Target, a SAM-dependent methyltransferase TRM5/TYW2-type domain-containing protein from unclassified Candidatus Bathyarchaeota: MQENVRLNRVYGKVIPILGDAKDVIEKRLCHVADRVLMPLPEKAFEYLPYALLTLKKAGGWIHYYDFEHAKKNENPIEKVKLKVAEKLGSLGTAFEIPYGSVVRTTGPNWYQIVLDIKTKF
Starting binder, an antibody Fv with a heavy chain (H:) and a light chain (L:): VH: QVQLVQSGAEVKKPGASVKVSCKASGYIYSSDFIHWVRQAPGQRLEWMGWIIIYSGLKRYSQKFQDRVTITRDTSTTTAYMELSSLRSEDTAVYYCALSQLKGFLRKIDIWGQGTMVTVSS VL: DIVMTQSPDSLAVSLGERATINCKSSQSLFQPFLKKNYLAWYQQKPGQPPNLLIYWASTRESGVPDRFSGSGSGTDFTLTISSLQAEDVAVYYCHQLYSIPLTFGGGTKVEIK

Predicted structure:
């Protein structure tokens, strides 16, 4: 309880995107968050525009999860970073992706990736 | 104001490679895109790829993917485009161009002066 | 790839008269989240790089004279020069920034009649 309250005070308002929330975000959650959590890899790429809408106009953080296939000569973290950077660029937002990591493997040549995306500027 | 200054004109034989430099002066945001675009005499402009100088993330046009290599040097804020296995059809002016992400703007607004590459027997 | 088709290929217009250039994309350039069309217009004079005139289909770049205007949405776009000046003799290109490869139209050469 106290630890969660302290973390919320340090990080501000955190909004998790957990599913079919497009209409709710557009109508009720515009520009309210300091951080957006995108813990559902199958939804995260589709919802990137809505994560940007949920963040305060000054910007904030998006914690982005995805699944990615990578052959032996490929880097799955880099593949996800490239996909996300291209999408954010197409949406016209300034960003940095200072952290990316493999969370786990999910099958042969399949990986769950997390990115920390800083937006503002 | 950002300016893009390109390396000078080149004359090459078929089968050779060419490397064109594009030095940015002024401030480049960490998410800004440098594009490479070419124009053969009397023909339309043709997009070849982009790179983010600071991260090194890049994407190529499928048409050029087997022959183009885009790189950068962060210490000099310079992008490079190398095109290999040159043919006479590669004779063109090669431009670098910048997409600055200021808020939610989506445009390519700053262009280098162009580099003429002539491929002849 | 999104194919960009311009018409006409060339046009001759008397000084002070209206020039109209059309651009059609093979698919919609409308981004429904941002409510913007990812279409730009460029002017290019011989020996020079392209010069940005219009972005988001209808927004003039800073420093561009107000005789240049863009219109249209979705797949059909128009560049209008309301009163052609001598310095407007150039080739004009439309350009889509919706998806890679970022494709250009074939160009429209504008001349004085």
């Amino acid at each position: 309880m106290q630890e969660n309250v302290r973390l919320n005070r340090v990080y501000g308002k955190v909004i998790p995107i957990l599913g079919d929330a497009k209409d709710v975000i557009e109508k009720r959650l515009c520009h309210v968050a300091d951080r957006v959590l995108m813990p559902l890899p199958e939804k995260a790429f589709e919802y990137l525009p809505y994560a940007l809408l949920t963040l305060k106009k000054a910007g904030g953080w998006i914690h982005y999860y995805d699944f990615e296939h990578a052959k032996k000569n490929e880097n799955p973290i880099e593949k996800v970073k490239l996909k996300v950077a291209e999408k954010l660029g197409s949406l016209g937002t300034a960003f940095e992706i200072p952290y990316g990591s493999v969370v786990r493997t999910t099958g042969p040549n399949w990986y769950q990736i997390v990115l920390d995306i800083k937006t503002k500027f | 104001q950002v300016q893009l200054v390109q390396s000078g004109a080149e004359v090459k034989k078929p089968g050779a490679s060419v490397k064109v430099s594009c030095k940015a002066s002024g401030y480049i945001y960490s998410s800004d895109f440098i594009h490479w675009v070419r124009q053969a005499p009397g023909q339309r402009l043709e997009w070849m790829g982009w790179i983010i100088i600071y991260s090194g993330l890049k994407r190529y046009s499928q048409k050029f993917q087997d022959r183009v290599t885009i790189t950068r040097d962060t210490s000099t804020t310079t992008a490079y485009m190398e095109l290999s296995s040159l043919r006479s059809e590669d004779t063109a002016v090669y431009y670098c161009a910048l997409s600055q992400l200021k808020g939610f703007l989506r445009k390519i607004d700053i262009w280098g002066q162009g580099t003429m590459v002539t491929v002849s027997s | 790839d999104i194919v960009m088709t311009q018409s006409p290929d060339s046009l001759a217009v008397s000084l002070g008269e209206r020039a109209t250039i059309n651009c059609k994309s093979s698919q919609s350039l409308f981004q429904p989240f941002l409510k913007k069309n990812y279409l730009a217009w460029y002017q290019q004079k011989p020996g020079q790089p392209p010069n940005l005139l219009i972005y988001w289909a209808s927004t003039r770049e800073s420093g561009v004279p107000d005789r240049f205007s863009g219109s249209g949405s979705g797949t059909d776009f128009t560049l209008t020069i309301s009163s052609l000046q001598a310095e407007d003799v150039a080739v004009y290109y439309c350009h889509q920034l919706y998806s890679i490869p970022l494709t250009f139209g074939g160009g429209t050469k504008v001349e004085i009649k």

Binder residues carry the prefix H: or L: and are numbered sequentially along each chain; residues without a prefix belong to the target. The structures here are computer predictions, and each binding outcome is read from those models, not from an experiment.

The site combines three surfaces. One helical patch offers Pro49, Tyr50 and Leu53. A second helix runs from Lys81 to Leu91, mixing greasy Leu82 with charged Glu86 and ending in the small residues Gly89 and Ser90. Beyond it, a loop at Gly92 and Thr93 leads into a strand holding Ala94, Phe95 and Glu96. In the starting model, the heavy chain covers the second helix, loop and strand, with H:Arg59 forming a salt bridge to Glu86. The light chain places L:Phe33 on the first patch and L:Tyr38 against Ser90. At each step, compare the old and new side chains and try to guess the outcome before reading on.

Step 1 is the swap H:Ser30Thr, in the first heavy-chain loop. The serine hydrogen-bonds to Glu96 and rests against it. The variant scores about level with the parent sequence, which stays unchanged. Threonine keeps the hydroxyl but makes only slight contact with Phe95 and Glu96, so the serine's hydrogen bond seems to contribute little to the predicted result.

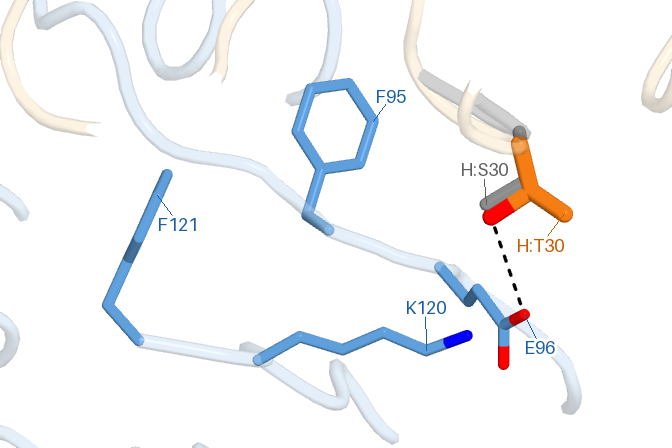
H:Ser30Thr near Phe95, Glu96, Lys120 and Phe121, with the old side chain gray, the new one orange and the target blue. Only one of the repeated predictions is pictured each time, with dashes for its possible hydrogen bonds; some don't hold up in repeat predictions, and the text doesn't count them.

Step 2 pairs H:Ile52Phe with H:Arg106Tyr. The isoleucine packs against Phe95, and the arginine lies on Ser90. The pair scores far below the parent sequence, which is kept. The model no longer places the binder reliably, so there are no new contacts to read. Phenylalanine may be too bulky beside Phe95, but the loss of arginine could matter as much.

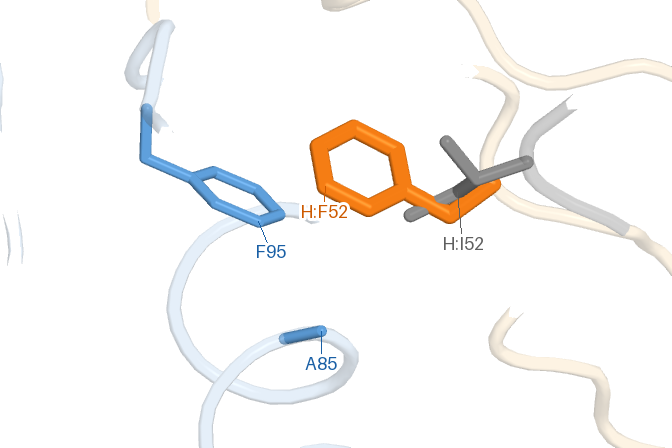
H:Ile52Phe laid onto the earlier design's pose, near Ala85 and Phe95.

Step 3 joins H:Arg59Tyr and L:Phe33Val. The arginine packs on Leu82 and pairs with Glu86; the phenylalanine covers Pro49, Tyr50 and Leu53. Predicted affinity is much lower, and the parent sequence stands. With no dependable pose, the cause must be inferred: tyrosine cannot supply the positive charge that Glu86 had, though the smaller valine may share the blame.

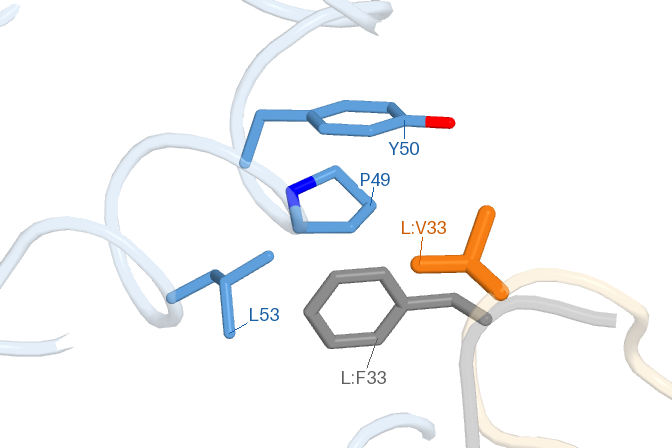
L:Phe33Val laid onto the earlier design's pose, near Pro49, Tyr50 and Leu53.

Step 4 combines H:Phe33Leu, where the old ring sits on Gly89, with L:Ile100Tyr, where the old side chain touches Glu86. This variant comes out far behind in the prediction, and the parent sequence carries on. The binding pose is uncertain. Losing the aromatic ring at H:33 is one plausible cause, but the pair cannot separate it from the light-chain swap.

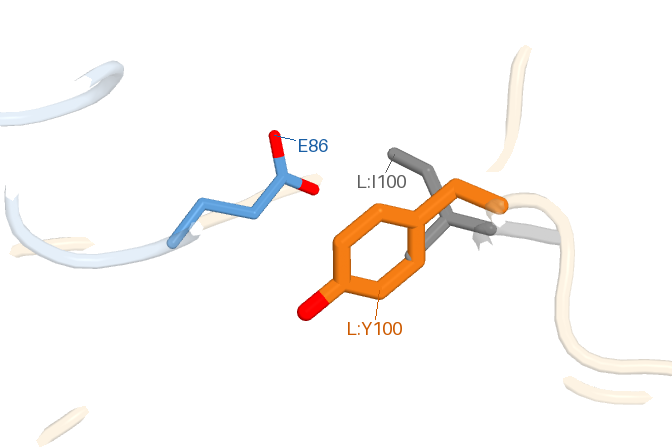
L:Ile100Tyr laid onto the earlier design's pose, near Glu86.

Step 5 brings together H:Arg59Ile and H:Leu101Ile. Again the arginine holds Glu86 and packs on Leu82, while the leucine, in the third heavy-chain loop, packs on Thr93. The double swap is predicted to weaken binding greatly, so the parent sequence remains. No trustworthy pose shows why, but isoleucine, like tyrosine before it, removes the charge facing Glu86.

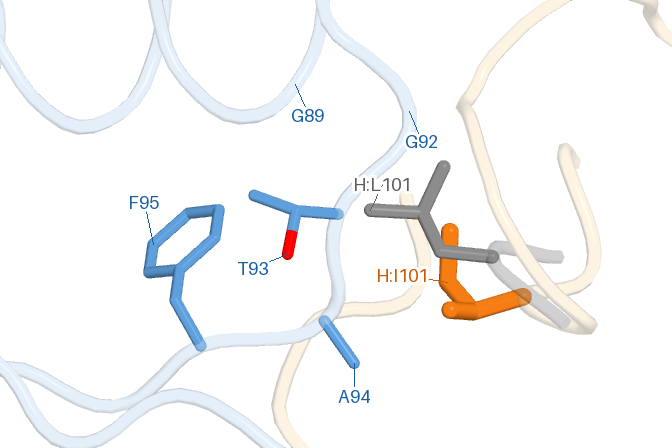
H:Leu101Ile laid onto the earlier design's pose, near Gly89, Gly92, Thr93, Ala94 and Phe95.

Step 6 makes H:Ser31Gly and H:Arg106Lys. The serine packs on Ala94 and Phe95, and its side chain hydrogen-bonds to the backbone of Phe95; the arginine packs on Ser90. The result scores far below the parent sequence, which is retained. The new contacts cannot be read with confidence. Glycine has no side chain to make the serine's hydrogen bond, a likely cost, but the lysine swap is not cleared.

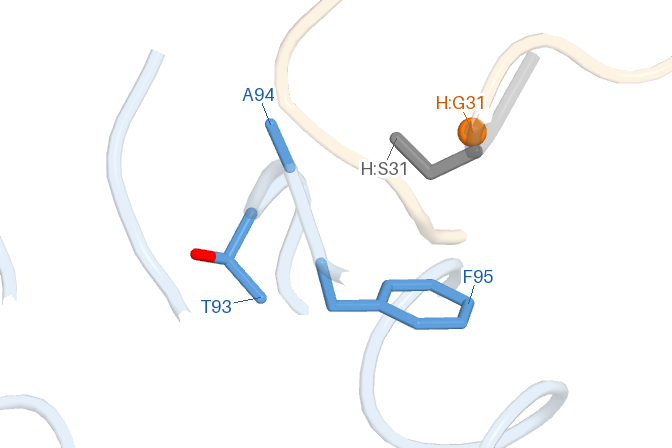
H:Ser31Gly laid onto the earlier design's pose, near Thr93, Ala94 and Phe95.

Step 7 tries H:Ser31Thr with H:Leu57Phe. The serine makes the contacts just described, and the leucine packs on Lys81 and Leu82. Predicted affinity falls a long way, leaving the parent sequence in place. The model loses its clear placement here too. Threonine keeps a hydroxyl, so the added bulk at either position is a more natural suspect than lost polarity.

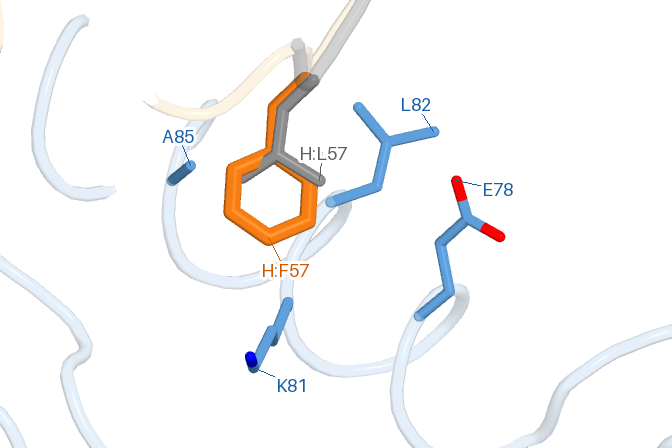
H:Leu57Phe laid onto the earlier design's pose, near Glu78, Lys81, Leu82 and Ala85.

Step 8 sets H:Phe104Leu beside L:Phe33Val. The heavy-chain ring only grazes Gly92 and Thr93, whereas the light-chain ring covers Pro49, Tyr50 and Leu53. The variant comes out far behind in the prediction, and the parent sequence is unchanged. Its pose is unreliable. Both swaps remove an aromatic ring; L:Phe33 has the larger contact to lose, but neither effect is isolated.

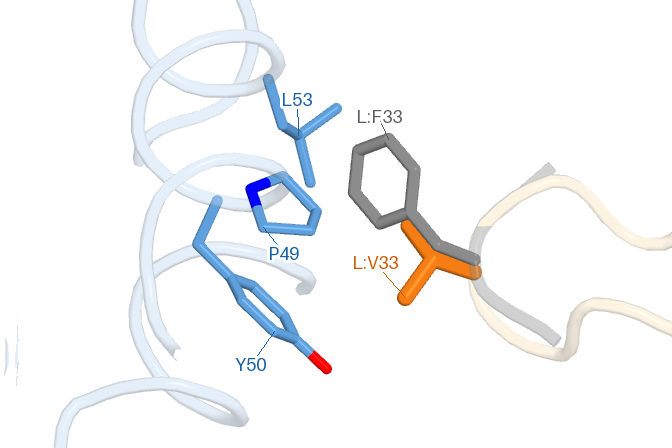
L:Phe33Val laid onto the earlier design's pose, near Pro49, Tyr50 and Leu53.

Step 9 introduces H:Leu105Lys and L:Glu61Ala. The leucine makes only slight contact with Gly92, and the glutamate has no steady target contact. Together they score above the parent sequence and become the new parent sequence. The lysine still only brushes Gly92, and the alanine touches nothing steadily. Elsewhere, H:Phe104 now packs on Phe121, while H:Ser30 loses packing on Glu96 and L:Phe33 loses Tyr50. These mixed changes do not clearly explain the gain.

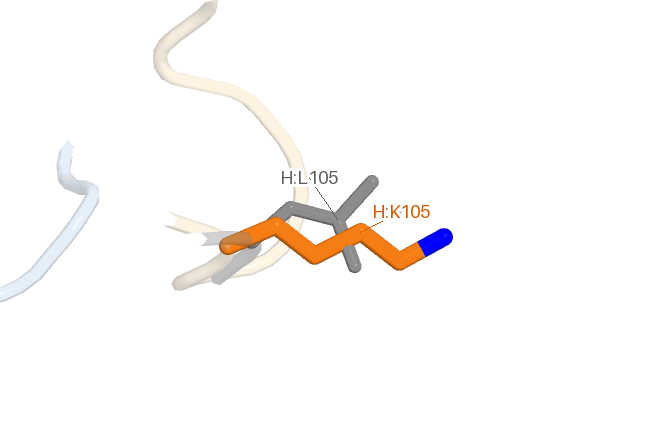
H:Leu105Lys, with no target residue close enough to be drawn.

Step 10 applies H:Leu101Val and H:Phe104Tyr. In the current parent sequence, the leucine packs on Gly89, Gly92, Thr93 and Phe95. The phenylalanine packs on Leu52 and Phe121, while its backbone hydrogen-bonds to that of Gly92. The pair is predicted to weaken binding severely and is dropped. No secure pose remains. Tyrosine's added hydroxyl may suit the greasy Phe121 contact poorly, but valine changes at the same time.

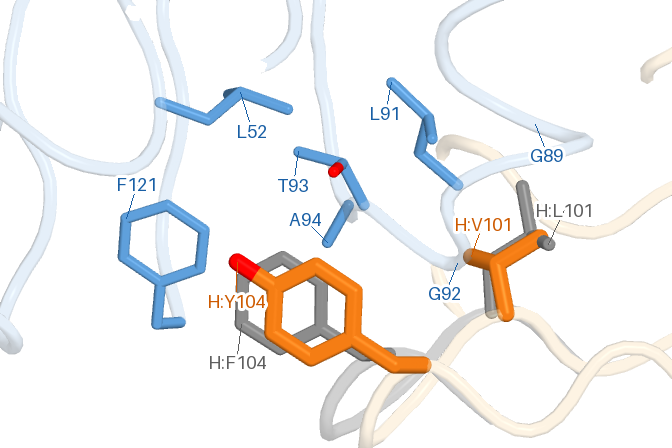
H:Leu101Val and H:Phe104Tyr near Leu52, Gly89, Leu91, Gly92, Thr93, Ala94 and Phe121.

Step 11 changes H:Phe33Trp and L:Leu34Arg. The phenylalanine packs on Gly89 and the leucine on Leu91. The prediction puts this variant roughly even with the parent sequence, which is not replaced. Tryptophan adds contact with Glu86; the light-chain arginine hydrogen-bonds to Thr93 and the backbone of Leu91; and H:Arg106 gains a hydrogen bond to the backbone of Gly89. More contacts, then, need not mean a better score.

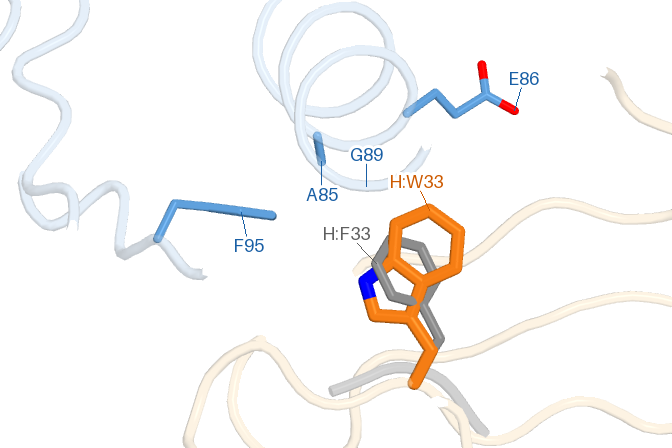
H:Phe33Trp near Ala85, Glu86, Gly89 and Phe95.

Step 12 couples H:Leu101Trp with H:Arg106Ser. The leucine spans Gly89, Gly92, Thr93 and Phe95; the arginine packs on Gly89 and Ser90. Predicted affinity is far lower, and the parent sequence holds. The pose cannot be trusted. Tryptophan may be too large for this spot, while serine gives up arginine's reach and charge; the pair does not say which matters more.

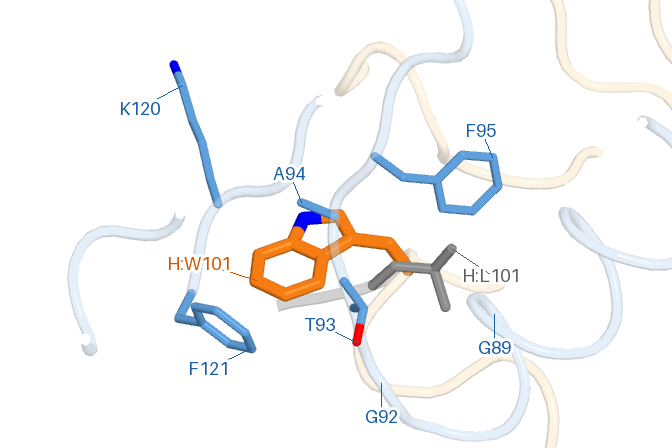
H:Leu101Trp near Gly89, Gly92, Thr93, Ala94, Phe95, Lys120 and Phe121.

Step 13 takes H:Lys58Arg and L:Phe33Trp. The lysine grazes Leu82, and the phenylalanine packs on Pro49 and Leu53. The combination scores far below the parent sequence, which is kept. Without a settled pose, the best guess is size: tryptophan stays aromatic but is larger than the ring it replaces. The milder lysine-to-arginine swap keeps its charge, yet is not ruled out.

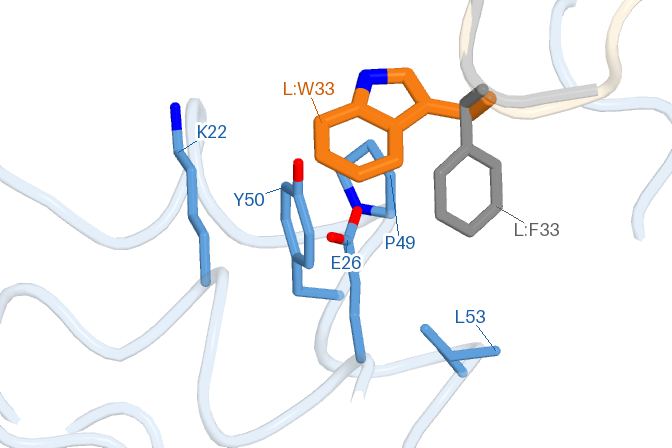
L:Phe33Trp laid onto the earlier design's pose, near Lys22, Glu26, Pro49, Tyr50 and Leu53.

Step 14 unites H:Leu101Val and L:Ile100Tyr, each seen before with a different partner. The leucine packs on Gly89, Gly92, Thr93 and Phe95, the isoleucine on Glu86. This time the variant comes out ahead in the prediction and becomes the parent sequence. Valine keeps Gly92 and Thr93, and tyrosine stays on Glu86. Nearby, H:Trp50 gains a hydrogen bond to Glu86, H:Arg59 packs on it, and L:Phe33 regains Tyr50. Fuller polar contact around Glu86 may help, though the credit belongs to the pair.

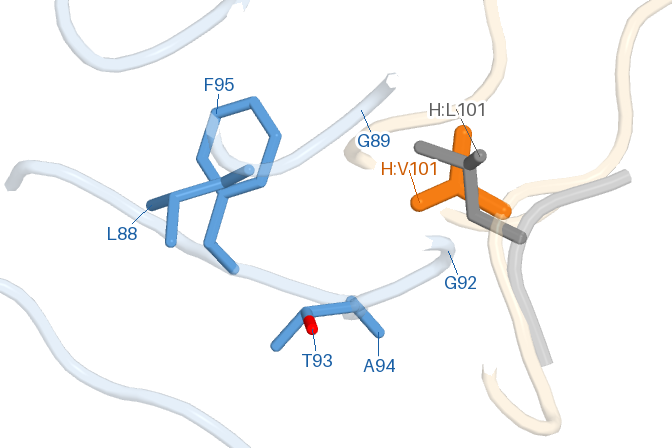
H:Leu101Val near Leu88, Gly89, Gly92, Thr93, Ala94 and Phe95.

Step 15 is H:Tyr54Met alone. The tyrosine has no steady contact with the target. The swap makes no real difference to the predicted score, so the parent sequence stays. Methionine finds no steady contact either, which fits the flat result.

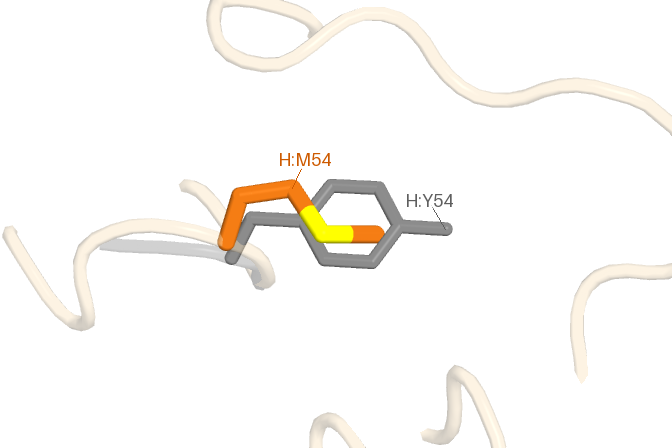
H:Tyr54Met, with no target residue close enough to be drawn.

Step 16 is another single swap, H:Ser99Gln, at a serine without steady target contact. It is predicted to strengthen binding and becomes the parent sequence. Glutamine's side chain now hydrogen-bonds to the backbone of Gly89. H:Val101 also packs on Gly89, and the backbone of H:Gly103 hydrogen-bonds to that of Gly92. The longer, polar side chain probably helps by reaching a backbone that serine could not.

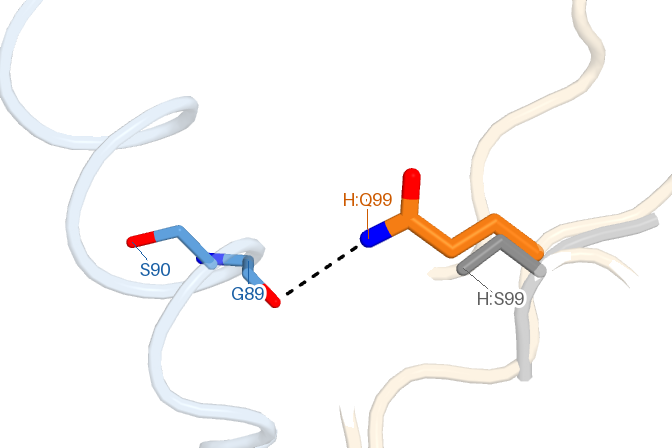
H:Ser99Gln near Gly89 and Ser90.

Step 17 returns to H:Phe104Tyr, now with L:Gln31Asp. The phenylalanine packs on Phe121 and shares a backbone hydrogen bond with Gly92; the glutamine lightly touches Lys87 and Leu91. The pair scores far below the parent sequence, which is unchanged. Tyrosine keeps the backbone bond but loses Phe121, and aspartate only grazes Leu91. H:Val101 gains Ala94, while H:Lys102 loses its backbone bond to Gly92. Lost packing on Phe121 is a reasonable suspect, not an isolated cause.

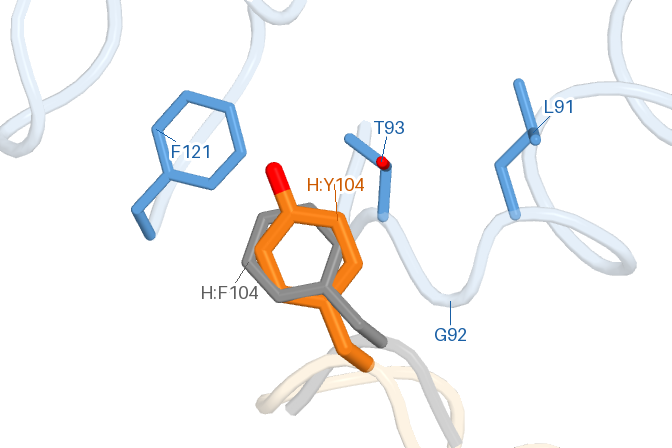
H:Phe104Tyr near Leu91, Gly92, Thr93 and Phe121.

The best design overall is therefore the one from step 16. It carries H:Leu105Lys, L:Glu61Ala, H:Leu101Val, L:Ile100Tyr and H:Ser99Gln, and it scores far above the starting binder, with moderate confidence in its modelled interface.

Final binder: VH: QVQLVQSGAEVKKPGASVKVSCKASGYIYSSDFIHWVRQAPGQRLEWMGWIIIYSGLKRYSQKFQDRVTITRDTSTTTAYMELSSLRSEDTAVYYCALQQVKGFKRKIDIWGQGTMVTVSS VL: DIVMTQSPDSLAVSLGERATINCKSSQSLFQPFLKKNYLAWYQQKPGQPPNLLIYWASTRASGVPDRFSGSGSGTDFTLTISSLQAEDVAVYYCHQLYSYPLTFGGGTKVEIK

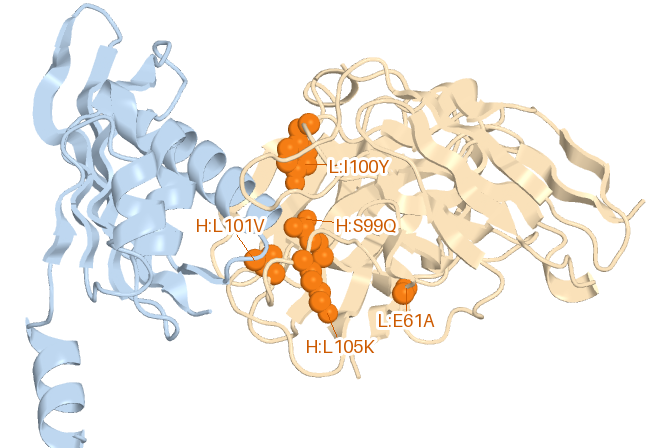
The whole final complex, with the target pale blue, the binder pale orange and the side chains that differ from the start shown as orange spheres.

What do the predictions favor against this target? Around Glu86, they favor a positive charge at H:59, supported by H:Trp50 and a tyrosine at L:100. Both uncharged replacements at H:59 fare badly, though always with a partner. At the end of that helix, a long polar side chain at H:99 can reach the Gly89 backbone; this is the clearest lesson, because the swap is tested alone. H:Arg106 is best kept, since lysine, tyrosine and serine all appear in failed pairs.

On the loop and strand, a compact greasy residue suits H:101: valine works in one pair, while tryptophan appears only in a poor one. A small serine at H:31 and isoleucine at H:52 suit the Phe95 region, and phenylalanine at H:104 suits Phe121. On the first patch, L:Phe33 looks well sized, with valine and tryptophan both in losing pairs. The predictions advise against removing the charge facing Glu86, crowding the strand, or altering these aromatic anchors without testing each swap alone.